# Reading a nanobody interface on the ribonuclease P protein

The surface in question lies on the protein component of ribonuclease P from Candidatus Borkfalkia. It is a patch of strands with exposed hydrophobic side chains, bordered by loops, helices and several lysines. The binder covering it is a 118-residue nanobody, numbered sequentially along the chain rather than by an antibody scheme.

Target sequence: MYTRLKKNNEFQRLFTRGKKCFSPALIILYMPSDRMRLGVCVSKKHGKSVRRNRIKRLLREAFRRECPLFPRGYSVILIPKQAEEYSLSAFEKSLHSAMTREGLLK

Starting nanobody: QVQLVESGGGLVQAGGSLRLSCAASGSTFSILYMGWYRQAPGKERELVAAIAMGGSSTYYADSVKGRFTISRDNAKNTVYLQMNSLKPEDTAVYYCAAFDISTLEEYWGQGTQVTVSS

Predicted starting complex, target first:
């Protein structure tokens, strides 16, 4: 269970102070938090509105599936790398692998 | 807005080493990471290695782990790819890339050819 990051200053704090890691499909920014929070950043370079909304849905679902594996709260921003195709399995795998490498999962 | 200049490519015998350099110039303060992609003939471009411009986070493709090392010199805005124990399968054009968080875009160098002969 997570809440969404909504305010610009929450995003800016992660951009400036958050830890950064990356994987083939994702760039991930994170920092400790009292609960799980998620922001997604999808730019116009990723496509038109319908395509961007689909990417956001896939990122949110991938994060939702990984949430139970976190032993404590984090605020997280996910930024997808540009690709011709986007899939839930690729995002989920990239997120899991990156967070495991960072030592953030049980 | 960001310019990337690669150097260090060339022809080398299998088992040899090369060191690639990529210098970034322009508006570099928003660069989140820099890294290297490669594209072999008839293959899709793949991420080979990347390093965060802050902290110590790195990424390596499985095919190069233990052989390639990425490092950075922040004073020069330069990243290096040390490629050891080179194989003919490493033959490709290597592209430097930098990700700018302010624009959410990757910038690319022109590429440098690496050819590993058997």

Every structure and outcome here is a computed prediction, and none has been tested at the bench.

At the start, the binder's Tyr33 (CDR1) and Ala50, Ala52 and Tyr59 (CDR2) gather around the target's Phe22. Tyr33 and Phe99 (CDR3) rest on target Ile27, while Glu105 forms a salt bridge with target Lys45. Each step mutates the best design so far and is judged against it.

## CDR2 and the strand around Phe22

Step 1 scores the Y59W + F99D variant, and the predicted verdict is strongly detrimental. Before the change, Tyr59 lies against the target's Phe22 and Pro24, and Phe99 against Ile27. Afterward the binder has no reliable placement. A bulkier ring may not fit, and a charge beside Ile27 may be costly, but the two effects can't be separated.

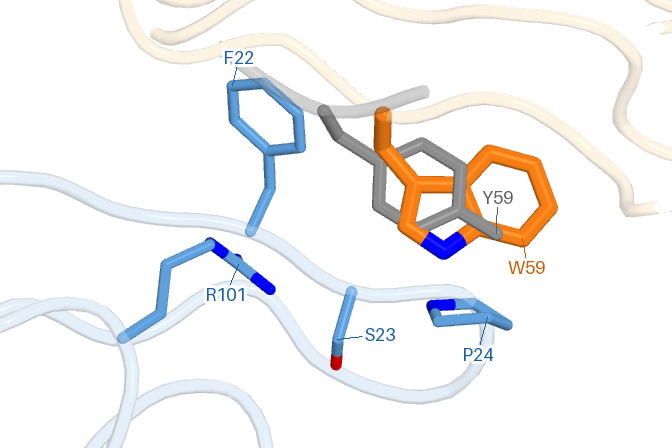
Y59W near the target's Phe22, Pro24 and Arg101, with the old side chain in gray, the new one in orange and target residues in blue. Only one of the repeated predictions is pictured each time, with dashes for its possible hydrogen bonds; the description keeps to bonds found in a majority of the models.

If S57I is applied in step 2, binding is predicted to go down. Ser57 in CDR2 only grazes the target's Lys20, Cys21, Phe22 and Glu102, and with isoleucine the complex becomes uncertain. A branched, purely hydrophobic side chain may suit this partly polar spot poorly.

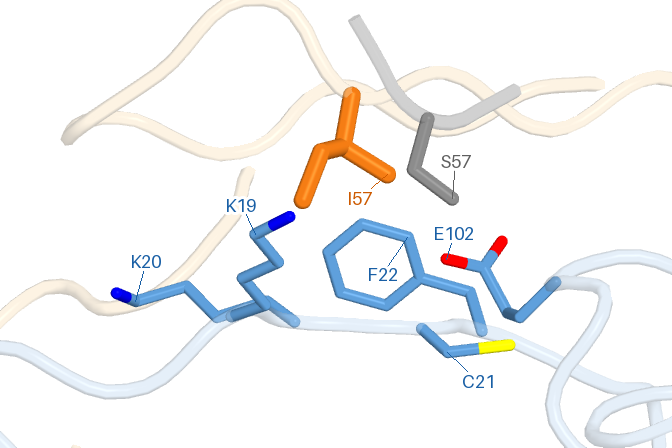
S57I beside the target's Lys20, Cys21, Phe22 and Glu102.

The short version for step 3, S57V + T58W: worse predicted binding. Both original CDR2 residues touch the target lightly, Thr58 at Arg101, and the variant yields no dependable pose. Valine is branched like isoleucine and could share its problem, though the large tryptophan may also contribute.

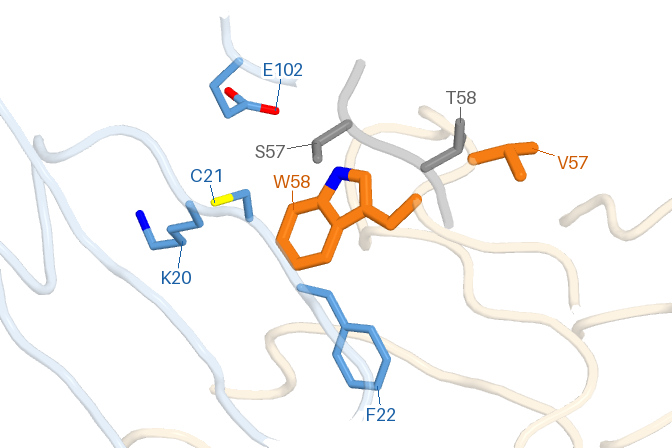
S57V + T58W with the target's Lys20, Cys21, Phe22 and Glu102.

Step 4 scores L32F + A52M, which is predicted to be detrimental. Leu32 in CDR1 leans on the target's Lys20, and Ala52 on Phe22. With both enlarged, no clear binding arrangement emerges, so the contacts can't say which is at fault. The starting design remains the best so far.

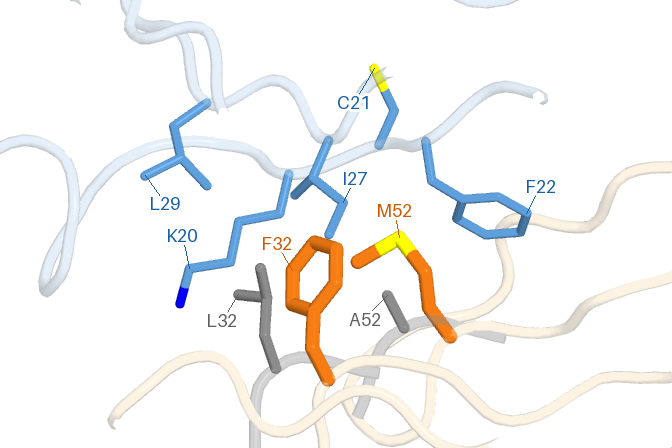
L32F + A52M near the target's Lys20, Phe22 and Ile27.

With S57Y + F99Y applied in step 5, binding is expected to go up. Where serine hardly reached, Tyr57 settles against the target's Cys21, Phe22 and Glu102 and hydrogen-bonds to the Phe22 backbone. Tyr99 keeps the Ile27 contact.

Elsewhere, Leu32 gains Ile27, Leu104 lets go of target Ser43, and the binder's Lys65 comes near the like-charged target Arg101. A ring with a polar tip plausibly suits the mixed surface at position 57, but neither mutation is tested alone. Both carry forward.

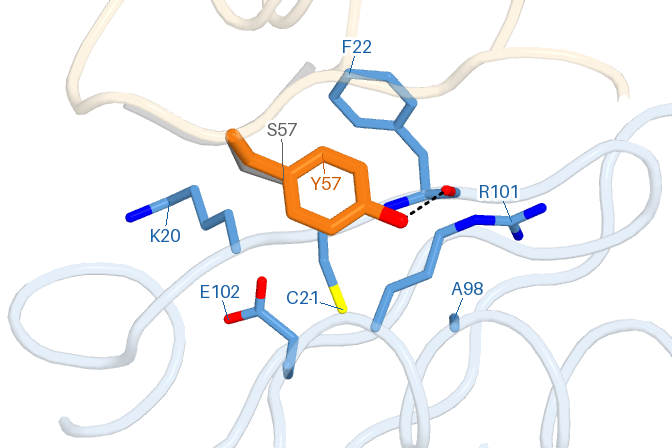
S57Y with the target's Cys21, Phe22, Arg101 and Glu102.

The short version for step 6, Y59Q: much worse predicted binding. Tyr59 by now spans the target's Phe22, Pro24 and Arg101, and glutamine leaves the binder without a convincing pose. Aromatic rings pack well on phenylalanine and proline, and a flexible amide probably can't replace that flat face.

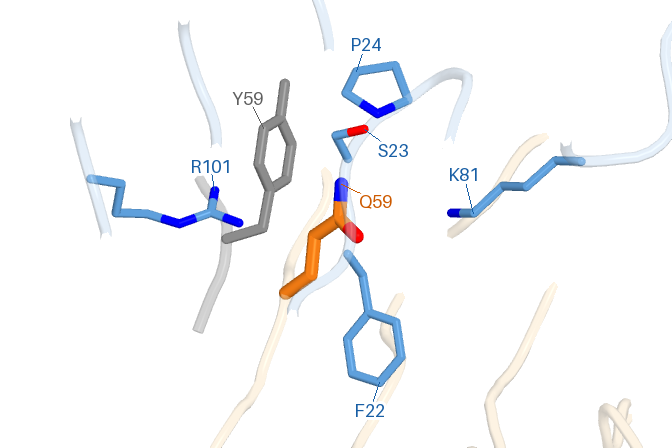
Y59Q near the target's Phe22, Pro24 and Arg101.

## Around Phe15 and Lys20

Step 7 scores I101L, and the predicted verdict is beneficial. The binder's Ile101, in CDR3, touches the target's Phe15. Leucine keeps that contact and adds Lys20. It is the same size but branches farther from the backbone, which may help it reach the lysine's hydrocarbon stem. Leu101 joins the best design so far.

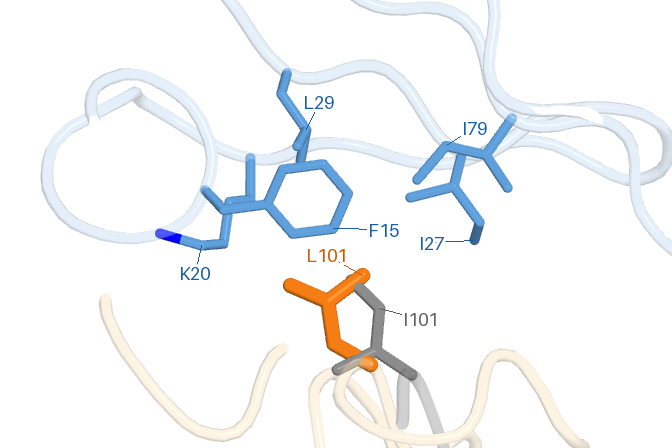
I101L among the target's Phe15, Lys20 and Ile27.

If S30N + A52Q is applied in step 8, binding is predicted to rise. Position 30 in CDR1 has no lasting target contact before or after. Gln52 stays against the target's Phe22, as alanine did, and adds a hydrogen bond to the Lys20 backbone. Amides are natural partners for exposed backbone, so this is a plausible source of the gain, though Asn30 can't be ruled out.

The neighbors adjust too. Leu104 picks up target Phe15, while Tyr57 gives up Cys21, Glu102 and its backbone bond. The framework's Glu44 ends up near the like-charged target Glu84. Both mutations are kept.

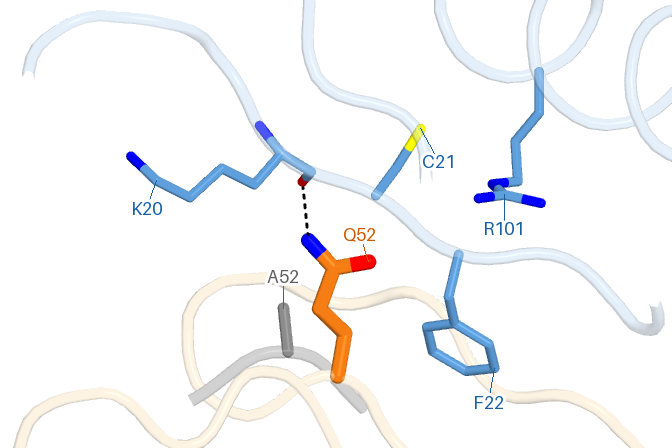
A52Q beside the target's Lys20, Cys21 and Phe22.

The short version for step 9, L101W: weaker binding is expected. Leu101 now rests only on the target's Lys20, whereas tryptophan covers Phe15 as well, and Gln52 gains a bond to the Phe22 backbone. However, Glu105 stops packing against target Lys45. The big ring may disturb the rest of CDR3, costing more than it adds.

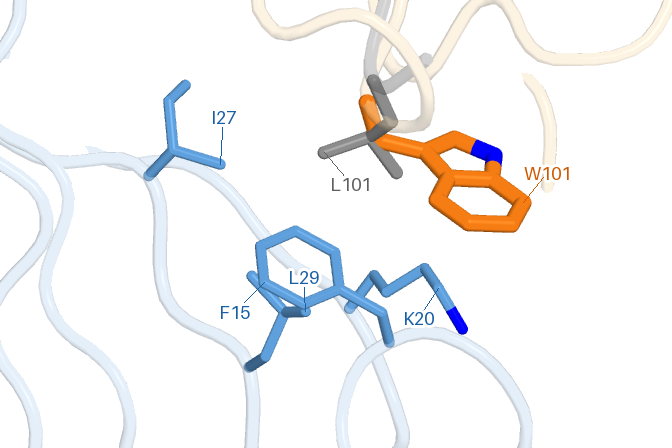
L101W with the target's Phe15, Lys20 and Ile27.

## Positions 33 and 52, on either side of Phe22

Step 10 scores Y33G, with a strongly detrimental prediction. In the best design so far, Tyr33 lies across the target's Phe22 and Ile27 and hydrogen-bonds to Lys81. Glycine can offer none of that, and the model finds no trustworthy pose. An empty space in the middle of the interface is a likely cause.

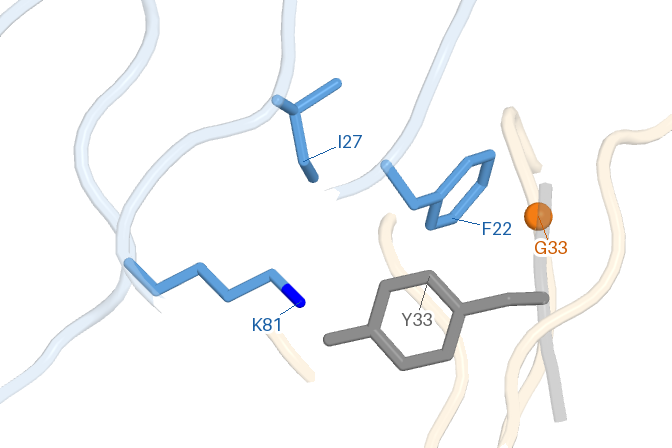
Y33G near the target's Phe22, Ile27 and Lys81.

Apply Q52E + Y57S in step 11, and predicted binding goes down. Glu52 packs against the target's Lys20 and Phe22 but lacks glutamine's backbone bond, which Ser57 now makes instead. Serine still touches Phe22 but loses the packing and hydrogen bond that Tyr57 has formed with target Arg101.

Tyr59 picks up Arg101, and Leu104 trades target Phe15 for Ile79. These replacements apparently fall short, and either mutation could be responsible.

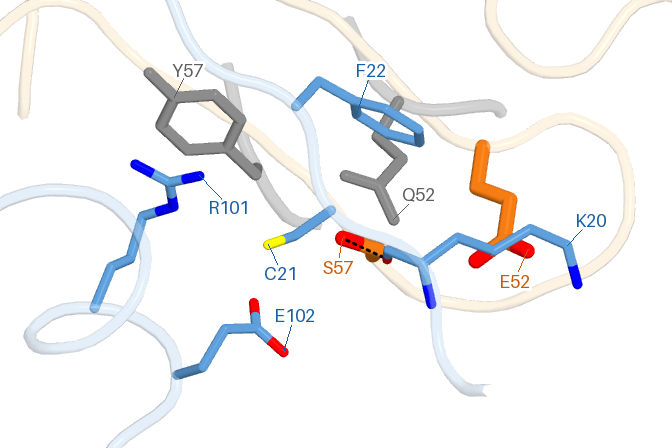
Q52E + Y57S with the target's Lys20, Phe22 and Arg101.

The short version for step 12, Y33L: far weaker predicted binding. Leucine is hydrophobic, but it has neither tyrosine's flat ring for the target's Phe22 and Ile27 nor its hydroxyl for Lys81. The binder's placement becomes uncertain, suggesting that hydrophobicity alone isn't enough here.

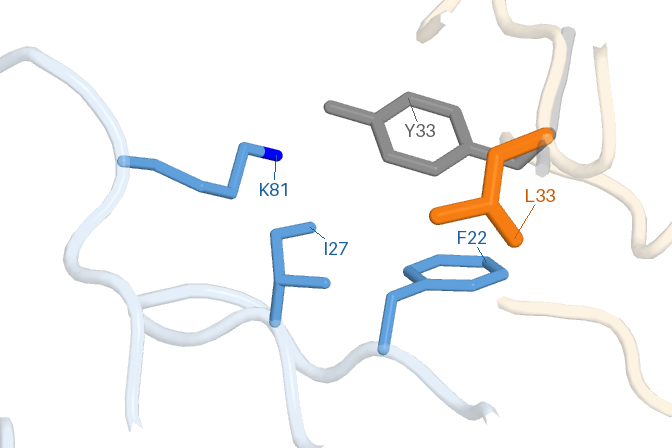
Y33L, with the variant laid onto the earlier design's pose, near the target's Phe22, Ile27 and Lys81.

Step 13 scores Q52E by itself, and it is predicted to be detrimental. Glutamate keeps the contact with target Phe22 but loses the bond to the Lys20 backbone. It has nearly glutamine's shape but can't donate a hydrogen bond, which may explain the drop. Binder Glu44 also moves away from target Glu84, and that relief doesn't rescue the design.

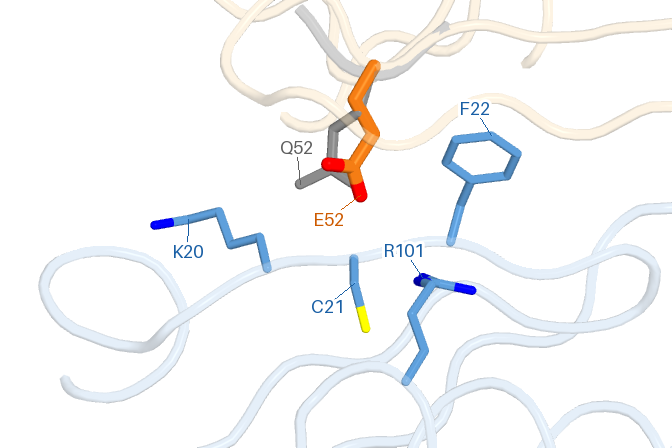
Q52E beside the target's Lys20, Cys21 and Phe22.

If Y33F is applied in step 14, binding is expected to fall. Phenylalanine keeps the target's Phe22 and Ile27 and adds Lys20 and Cys21, but the Lys81 hydrogen bond goes and the binder shifts.

In the new pose, the framework's Leu47 meets Phe22, and Tyr57 regains Cys21 and the Phe22 backbone. Meanwhile Leu32 loses Ile27, and Gln52 loses its backbone bond. The hydroxyl seems to help hold the binder in register.

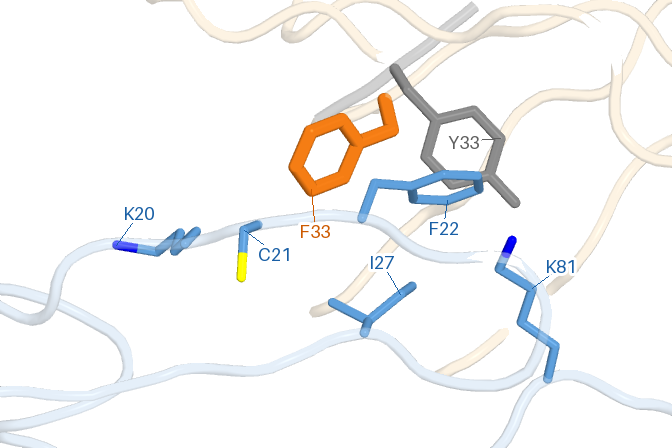
Y33F with the target's Lys20, Cys21, Phe22, Ile27 and Lys81.

## The basic rim: Lys81, Lys45 and Arg101

The short version for step 15, Y33D + L104M: poorer predicted binding. Asp33 forms a salt bridge with the target's Lys81 and still touches Phe22, but no longer reaches Ile27. Met104 in CDR3 keeps target Phe15 and adds Ile79.

Leu47 and Leu101 gain target Pro24 and Leu29, respectively, while Leu32 loses Lys20 and Tyr59 loses Phe22. The salt bridge may preserve a pose without making up for the ring, although methionine's share is unknown.

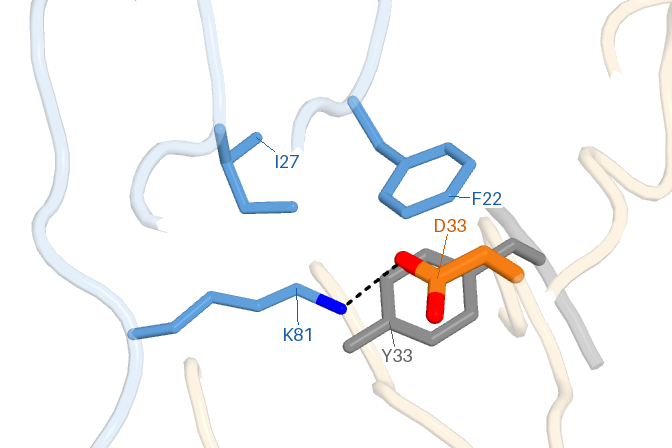
Y33D near the target's Phe22, Ile27 and Lys81.

Step 16 scores Y33L + E105L, and the predicted verdict is severely detrimental. The pair removes both Tyr33's link to target Lys81 and the salt bridge from Glu105 in CDR3 to target Lys45. No credible pose remains. Y33L alone already causes a large drop, so this says little about Glu105.

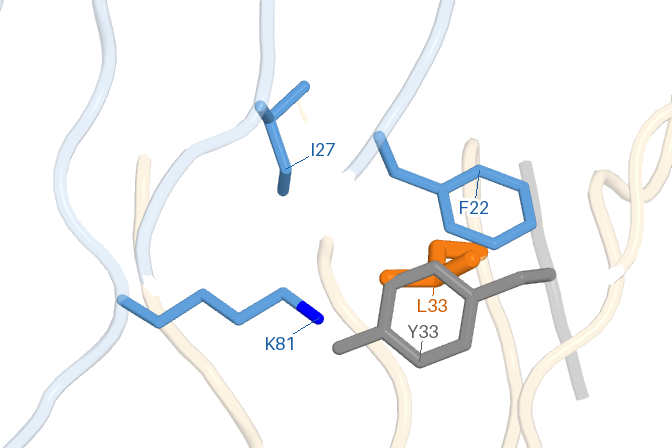
Y33L beside the target's Phe22, Ile27 and Lys81.

With Y57W + T103Y applied in step 17, binding is predicted to drop sharply. Trp57 keeps the target's Phe22 and Arg101 and adds Ala98, but lacks tyrosine's hydrogen bond to Arg101. In CDR3, the backbone of Thr103 bonds to target Lys45, whereas Tyr103 only brushes it.

Thr58 gains a backbone bond to Arg101 and Leu104 reaches Ile79, while Tyr59 loses Phe22. Bulk at either site may unsettle the fit, but the contacts don't clearly explain so large a fall.

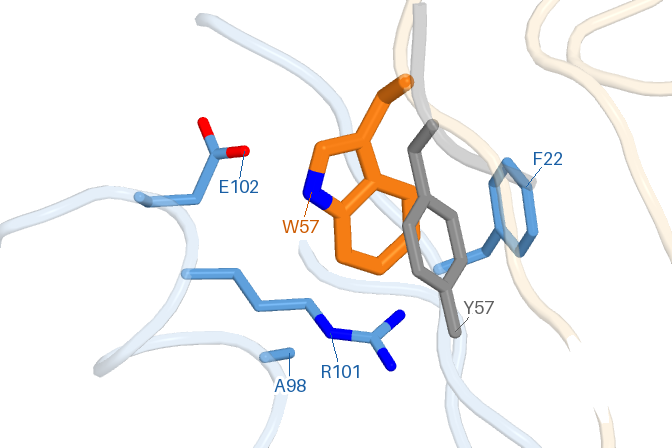
Y57W with the target's Phe22, Ala98, Arg101 and Glu102.

## The interface as a whole

The best design overall comes from step 8 and carries S30N + A52Q + S57Y + F99Y + I101L. It is predicted to bind far better than the start, with moderate confidence in the modelled interface.

Final nanobody: QVQLVESGGGLVQAGGSLRLSCAASGSTFNILYMGWYRQAPGKERELVAAIQMGGSYTYYADSVKGRFTISRDNAKNTVYLQMNSLKPEDTAVYYCAAYDLSTLEEYWGQGTQVTVSS

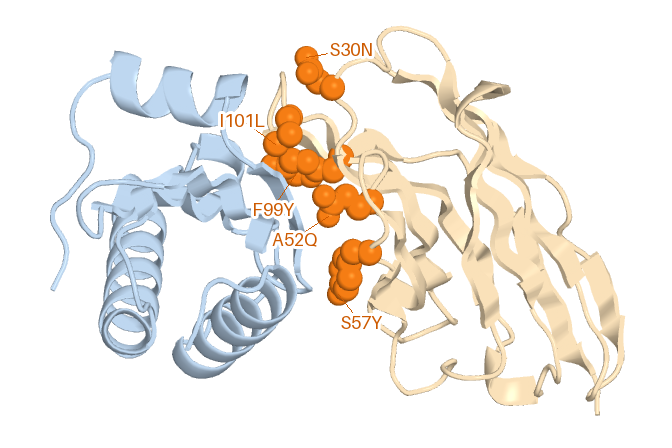
The whole final complex, with the target in pale blue, the binder in pale orange and side chains that differ from the start as orange spheres.

The predictions favor surrounding the target's Phe22 and Ile27 with side chains that combine packing and hydrogen bonding. Binder position 33 prefers tyrosine, with its ring on both residues and its hydroxyl at Lys81. Position 59 favors keeping tyrosine against Phe22 and Pro24, and position 52 prefers a neutral amide for the Lys20 backbone over an acid. Tyrosines at 57, toward Arg101, and 99, on Ile27, are favored as a pair.

Toward the edge, position 101 does best with leucine against target Lys20. The favored design also keeps Leu32 on Lys20 and Ile27, Leu104 on Phe15, and Thr103 and Glu105 at Lys45, though none of these is tested alone.

The predictions argue against giving up the rings at 33 and 59, placing a branched hydrophobe at 57, or adding bulk for its own sake. Every variant that introduces tryptophan fares worse, even when it touches more of the target.